Side-chain swaps in a minibinder against a DUF5376 family protein

The target, a DUF5376 family protein from Pseudomonadota: MRIIFEYYFNEVKKEFIPTCDSEFKGDYTPLISYLNDDLGDKSEYKEFLKDILNILINNREEDISSNSWGVDVVGDDVYIFFLYDSDNKQYQIKLPKIEFIFIIRRWIDFLNKSIKDPNYQEVIDSEDAYKWQS

The starting binder, 64 residues long: MPEPRSREEILADLRRVALMQFEFSEKARSSPEQVSREERQAYRNAAEAYREELRELREELARA

The site on the target combined an aromatic patch (W69, F82, Y84, Y91) with a polar, largely acidic surface (D21, S33, N36, D37, D38, N67, S68) and strand residues such as Y8 and I17. The binder lay against it with two helices. All structures and binding effects here were computed rather than measured, so they may be mistaken. Every swap was in the binder, and each variant was made from the running best, initially the starting design, and compared with it.

1. The first swap was S to D at position 31, where a loop serine grazed target K25. The modelled interaction stayed about the same, and the swap was not kept. The aspartate found no steady partner, so a nearby lysine was apparently not enough to make a useful charge pair.

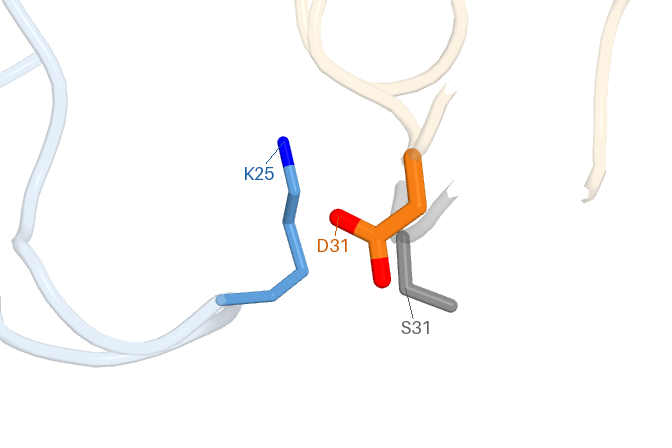
S to D at position 31 beside target K25, with the old side chain gray, the new one orange and target residues blue. These views use one predicted model apiece and draw its polar contacts as dashes; some don't hold up in repeat predictions, and the text doesn't count them.

2. This variant paired R to I at position 15 with L to T at position 54. The arginine, in helix 1, had rested on target Y84, and the leucine, in helix 2, on target N67. The modelled interaction got weaker, and both swaps were dropped. No reliable binding pose emerged, so contacts could not explain the loss.

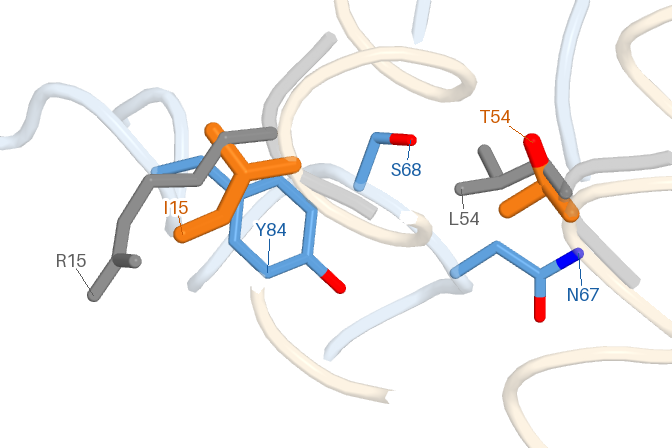
R to I at position 15 and L to T at position 54, with target N67, S68 and Y84.

3. Next came L to Y at position 19 and R to A at position 51. The helix 1 leucine had only brushed target F82 and Y91, while the helix 2 arginine had formed a salt bridge and a backbone hydrogen bond with target D37. The modelled interaction got stronger, making this the running best. The tyrosine packed against target F82, D85 and Y91 and hydrogen-bonded to D85, while the alanine hardly reached target N67. A ring with a polar tip plausibly suited the aromatic patch and its acidic rim, though neither swap was tested alone.

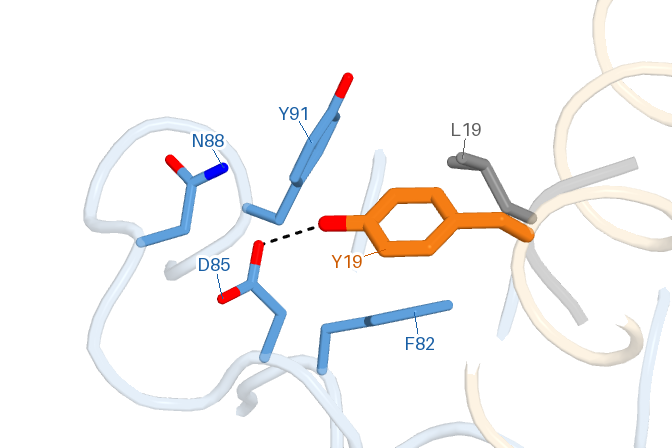
L to Y at position 19, with target F82, D85, N88 and Y91.

4. R to Q at position 29 replaced a helix 1 arginine that touched target D21 and I32, made a backbone hydrogen bond with K25 and formed a salt bridge with D37. The result was a far weaker modelled interaction, so arginine stayed. The variant had no dependable pose. Losing a long, positive side chain beside acidic residues may have mattered in this design.

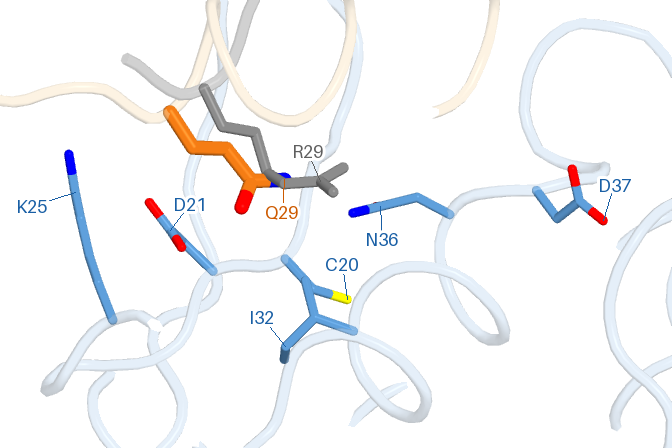
R to Q at position 29, near target D21, K25, I32 and D37.

5. L to I at position 14 was combined with R to M at position 29. The helix 1 leucine had leaned on target Y84, and the arginine had the contacts just described. The modelled interaction weakened, and neither swap was kept. The binder's placement was again uncertain. Methionine retained length without charge, which might explain the loss, but the branched isoleucine could also have contributed.

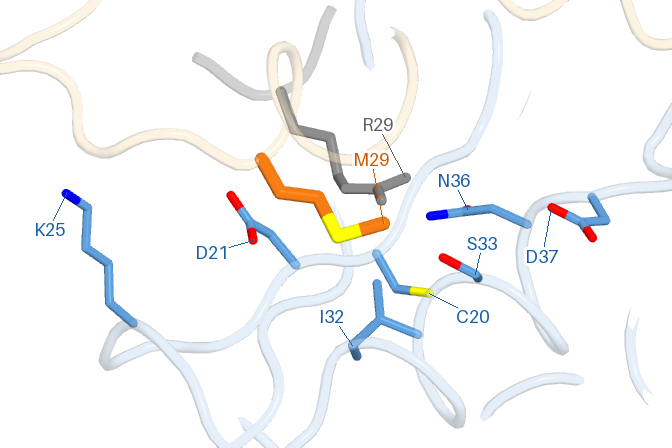
R to M at position 29, near target D21, K25, I32 and D37.

6. F to L at position 22 changed a helix 1 residue lying against target T29, S33, W69 and Y91. This strengthened the modelled interaction and gave a new running best. Leucine held on to target W69 and Y91 but left T29 and S33. The smaller side chain probably served the aromatic patch without crowding its polar neighbours.

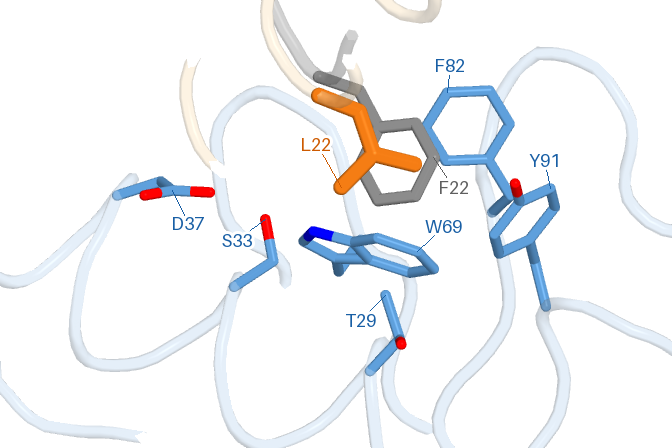
F to L at position 22, among target T29, S33, W69, F82 and Y91.

7. In helix 2, N to Q at position 45 lengthened a residue with no lasting target contact. The modelled interaction was essentially unchanged, and the running best stood. Glutamine only skimmed target V12, presumably too lightly to matter.

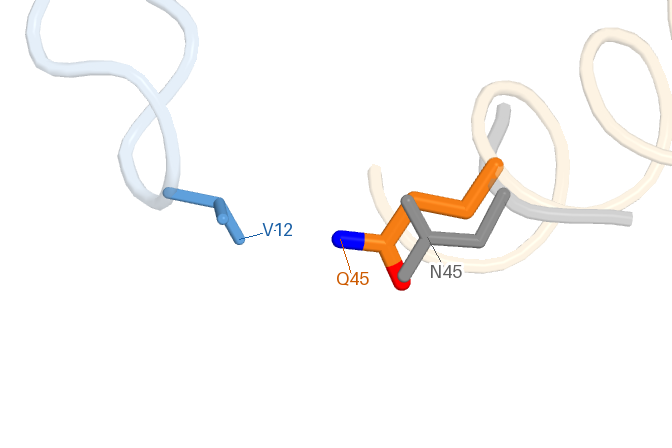
N to Q at position 45, beside target V12.

8. Two helix 2 swaps came together, E to F at position 48 and L to V at position 54. The glutamate had no steady contact by this point, and the leucine touched target N67 and Y84. The modelled interaction got stronger, and both entered the running best. Phenylalanine settled against target I17, N36 and D37, while valine stayed on N67. The pose shifted, and binder Q21 gained hydrogen bonds to target S33 and D38. New packing, less negative charge near an acidic surface and a smaller residue at 54 could each have helped.

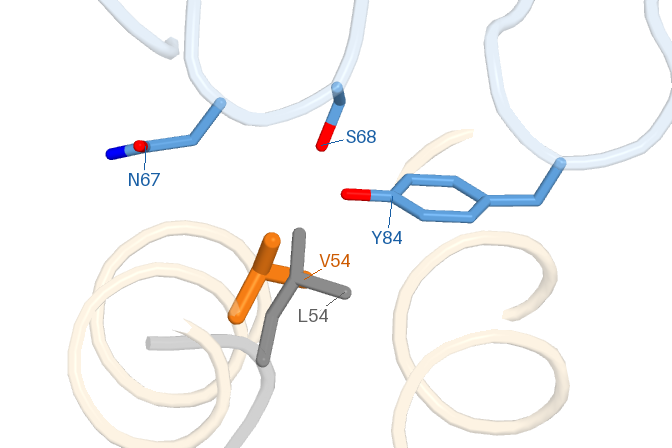
L to V at position 54, with target N67, S68 and Y84.

9. A to M at position 18 accompanied R to I at position 58. The helix 1 alanine had sat against target F82 and Y84, and the helix 2 arginine had hydrogen-bonded to target N67 and Y84. The modelled interaction became much weaker, and the pair was discarded. Methionine touched only target F82, isoleucine met N67 and Y84 without hydrogen bonds, and binder S25 lost its bond to target D37. Extra bulk at 18 may have disturbed helix 1, though this variant could not separate the swaps.

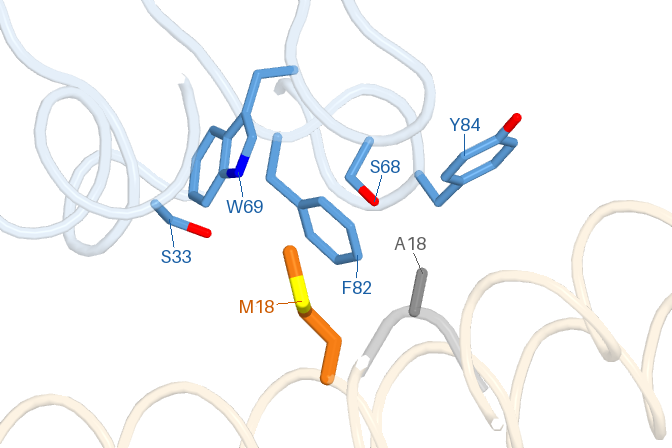
A to M at position 18, among target S68, W69, F82 and Y84.

10. Neighbours in helix 1 changed together, Q to Y at position 21 and L to A at position 22. The glutamine had hydrogen-bonded to target S33, D38 and S68, and the leucine had contacted target W69, F82 and Y91. A far weaker modelled interaction left the running best in place. Tyrosine bonded to target D37 and W69 and pressed against S68 and F82, while alanine reached F82 and Y91 but not W69. The ring's new contacts apparently could not replace the glutamine's network and the leucine's packing.

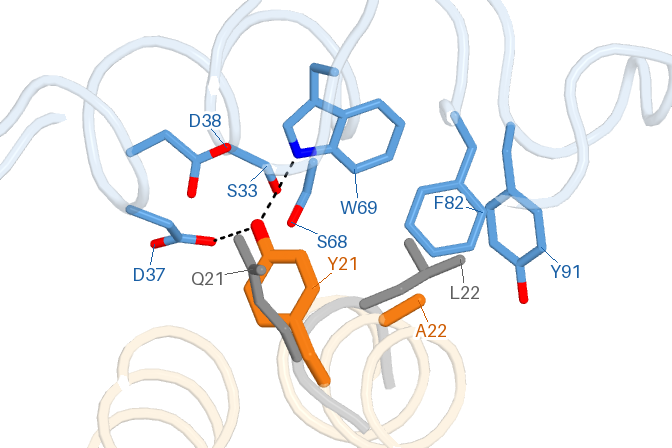
Q to Y at position 21 and L to A at position 22, near target S33, D37, D38, S68 and W69.

11. A to R at position 51 and V to L at position 54 restored two starting residues. The alanine had rested on target D37 and the valine on target N67. The modelled interaction got much weaker, so the smaller residues stayed. Arginine formed a salt bridge with target D41 and bonded to the backbone of N36, while leucine scarcely met target S68. Binder Q21 lost its hydrogen bonds to target S33, D38 and S68, suggesting that one or both larger residues unseated the binder.

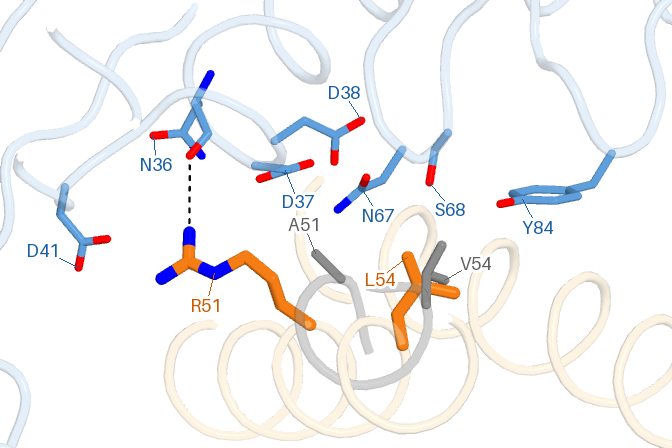
A to R at position 51 and V to L at position 54, near target N36, D37, D41, N67 and S68.

12. This variant carried Q to T at position 21 and N to Q at position 45. Binder Q21 had bonded to target S33, D38 and S68, and binder N45 by now touched and hydrogen-bonded to target Y8. The modelled interaction came out weaker, and neither was retained. Threonine merely rested on target D37, while the new glutamine contacted target Y8, N10 and the backbone of E11. Since the swap at 45 had earlier been neutral, threonine's short reach was the likelier cause.

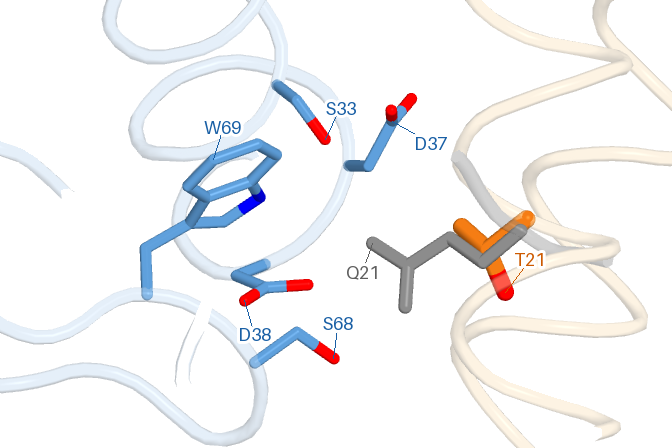
Q to T at position 21, with target S33, D37, D38, S68 and W69.

13. R to A at position 58 removed the side chain that hydrogen-bonded to target N67 and Y84. Little changed in the strength of the modelled interaction, and the running best kept arginine. Alanine only grazed target N67, while binder R37 gained a salt bridge with target E6. The bonds at 58 seemed dispensable or replaceable, which pointed toward the methionine as the trouble in variant 9.

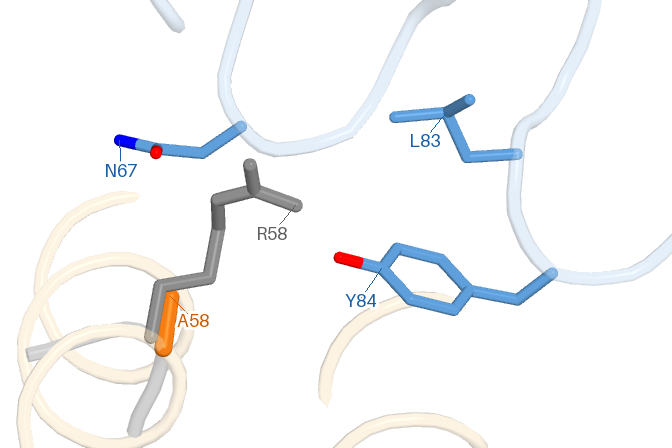
R to A at position 58, with target N67, L83 and Y84.

14. R to N at position 29 came with A to K at position 47. The arginine had spread across target K25, Y28, T29 and I32, with a salt bridge to D21 and hydrogen bonds to S22, K25 and T29. The helix 2 alanine had just brushed target D37. The modelled interaction held about level, and neither swap was adopted. Asparagine touched target D21 and bonded to S22, while lysine bonded to target N36 and formed a salt bridge with D37. The lysine may have offset the lost charge, or the shifted pose may have depended less on arginine.

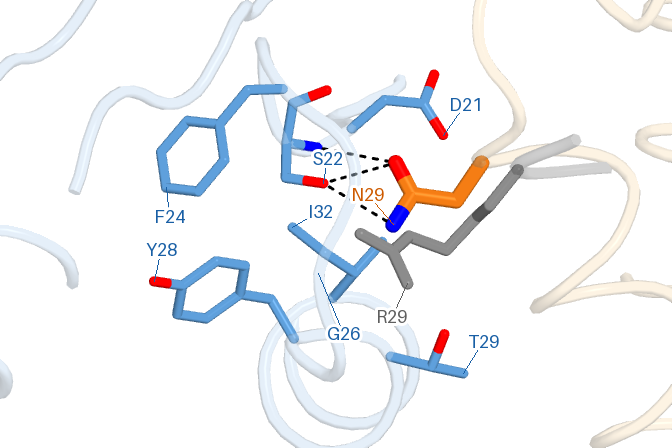
R to N at position 29, near target D21, S22, Y28, T29 and I32.

15. L to F at position 22 returned the starting residue where leucine touched target W69, F82 and Y91. The modelled interaction got far weaker, and leucine stayed. Phenylalanine again extended to target T29 and S33, and binder Q21 lost its bonds to target S33 and S68. This supported the idea that a ring here crowded the neighbouring polar site.

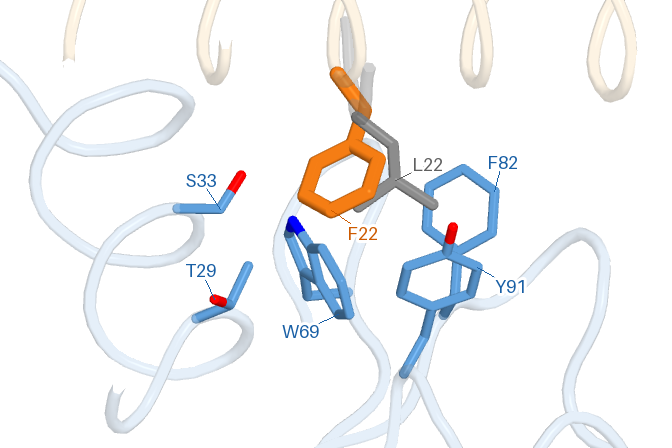
L to F at position 22, with target T29, S33, W69, F82 and Y91.

16. R to I at position 15 was joined by Q to L at position 41, in helix 2. The old residues had lain against target Y84 and Y8, respectively. There was no clear change in the modelled interaction, so the running best remained. Both replacements kept those contacts, and leucine also reached target E6. These positions seemed tolerant of nonpolar side chains, hinting that the threonine at 54 had been the liability in variant 2.

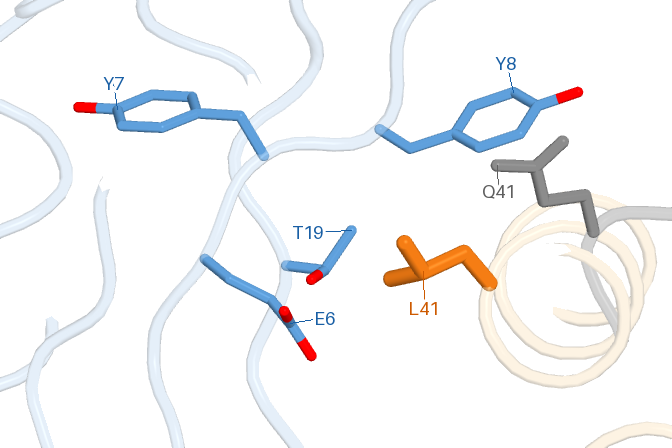
Q to L at position 41, with target E6, Y7, Y8 and T19.

17. A to M at position 18 was paired with Q to V at position 41. The alanine had touched target F82 and Y84, and the glutamine target Y8. The modelled interaction was much weaker, and both were dropped. Methionine contacted target S68, F82 and Y84, valine had no steady partner, and binder Q21 lost its bond to target S33. Both variants with methionine at 18 fared badly, suggesting limited room there, although that swap was never isolated.

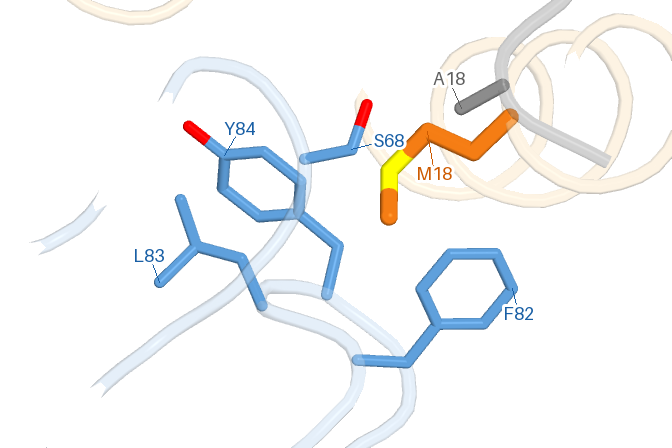
A to M at position 18, with target S68, F82, L83 and Y84.

The best design overall was variant 8, with a far stronger modelled interaction than the start and a confidently predicted interface. It carried L to Y at position 19, F to L at 22, E to F at 48, R to A at 51 and L to V at 54.

Its sequence: MPEPRSREEILADLRRVAYMQLEFSEKARSSPEQVSREERQAYRNAAFAYAEEVRELREELARA

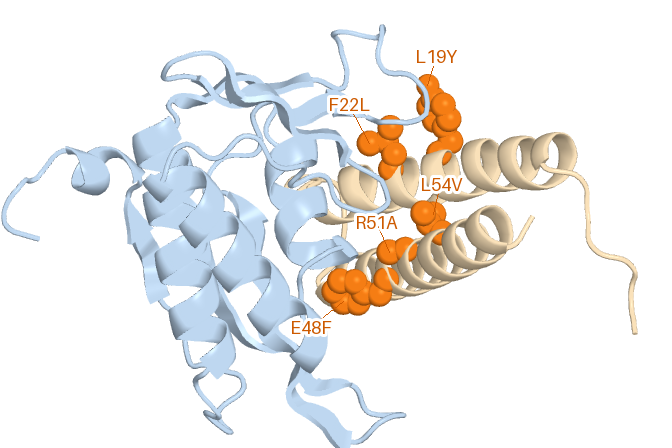
The final complex, with the target pale blue, the binder pale orange and side chains that differ from the start as orange spheres.

Against this target's aromatic patch, the predictions favored a small residue at binder position 18, tyrosine at 19 and leucine at 22. Leucine over phenylalanine was the best-supported preference, having been tested alone in both directions. Beside that patch, they favored glutamine at 21, bonding to target S33, D38 and S68. Arginine at 29 was the safest choice near target D21, although asparagine was tolerated alongside lysine at 47.

On helix 2, the predictions favored phenylalanine at 48 against target I17, N36 and D37, with compact alanine at 51 and valine at 54, though all came from paired swaps. Binder positions 15, 31, 41, 45 and 58 each tolerated a change without gain. The changes to avoid were added bulk at 18, 22 or the 51 and 54 pair, replacing the glutamine at 21, and removing the charge at 29 with nothing to compensate. Variants that broke the hydrogen bonds of binder Q21 were consistently predicted to bind more weakly, even when they gained other contacts.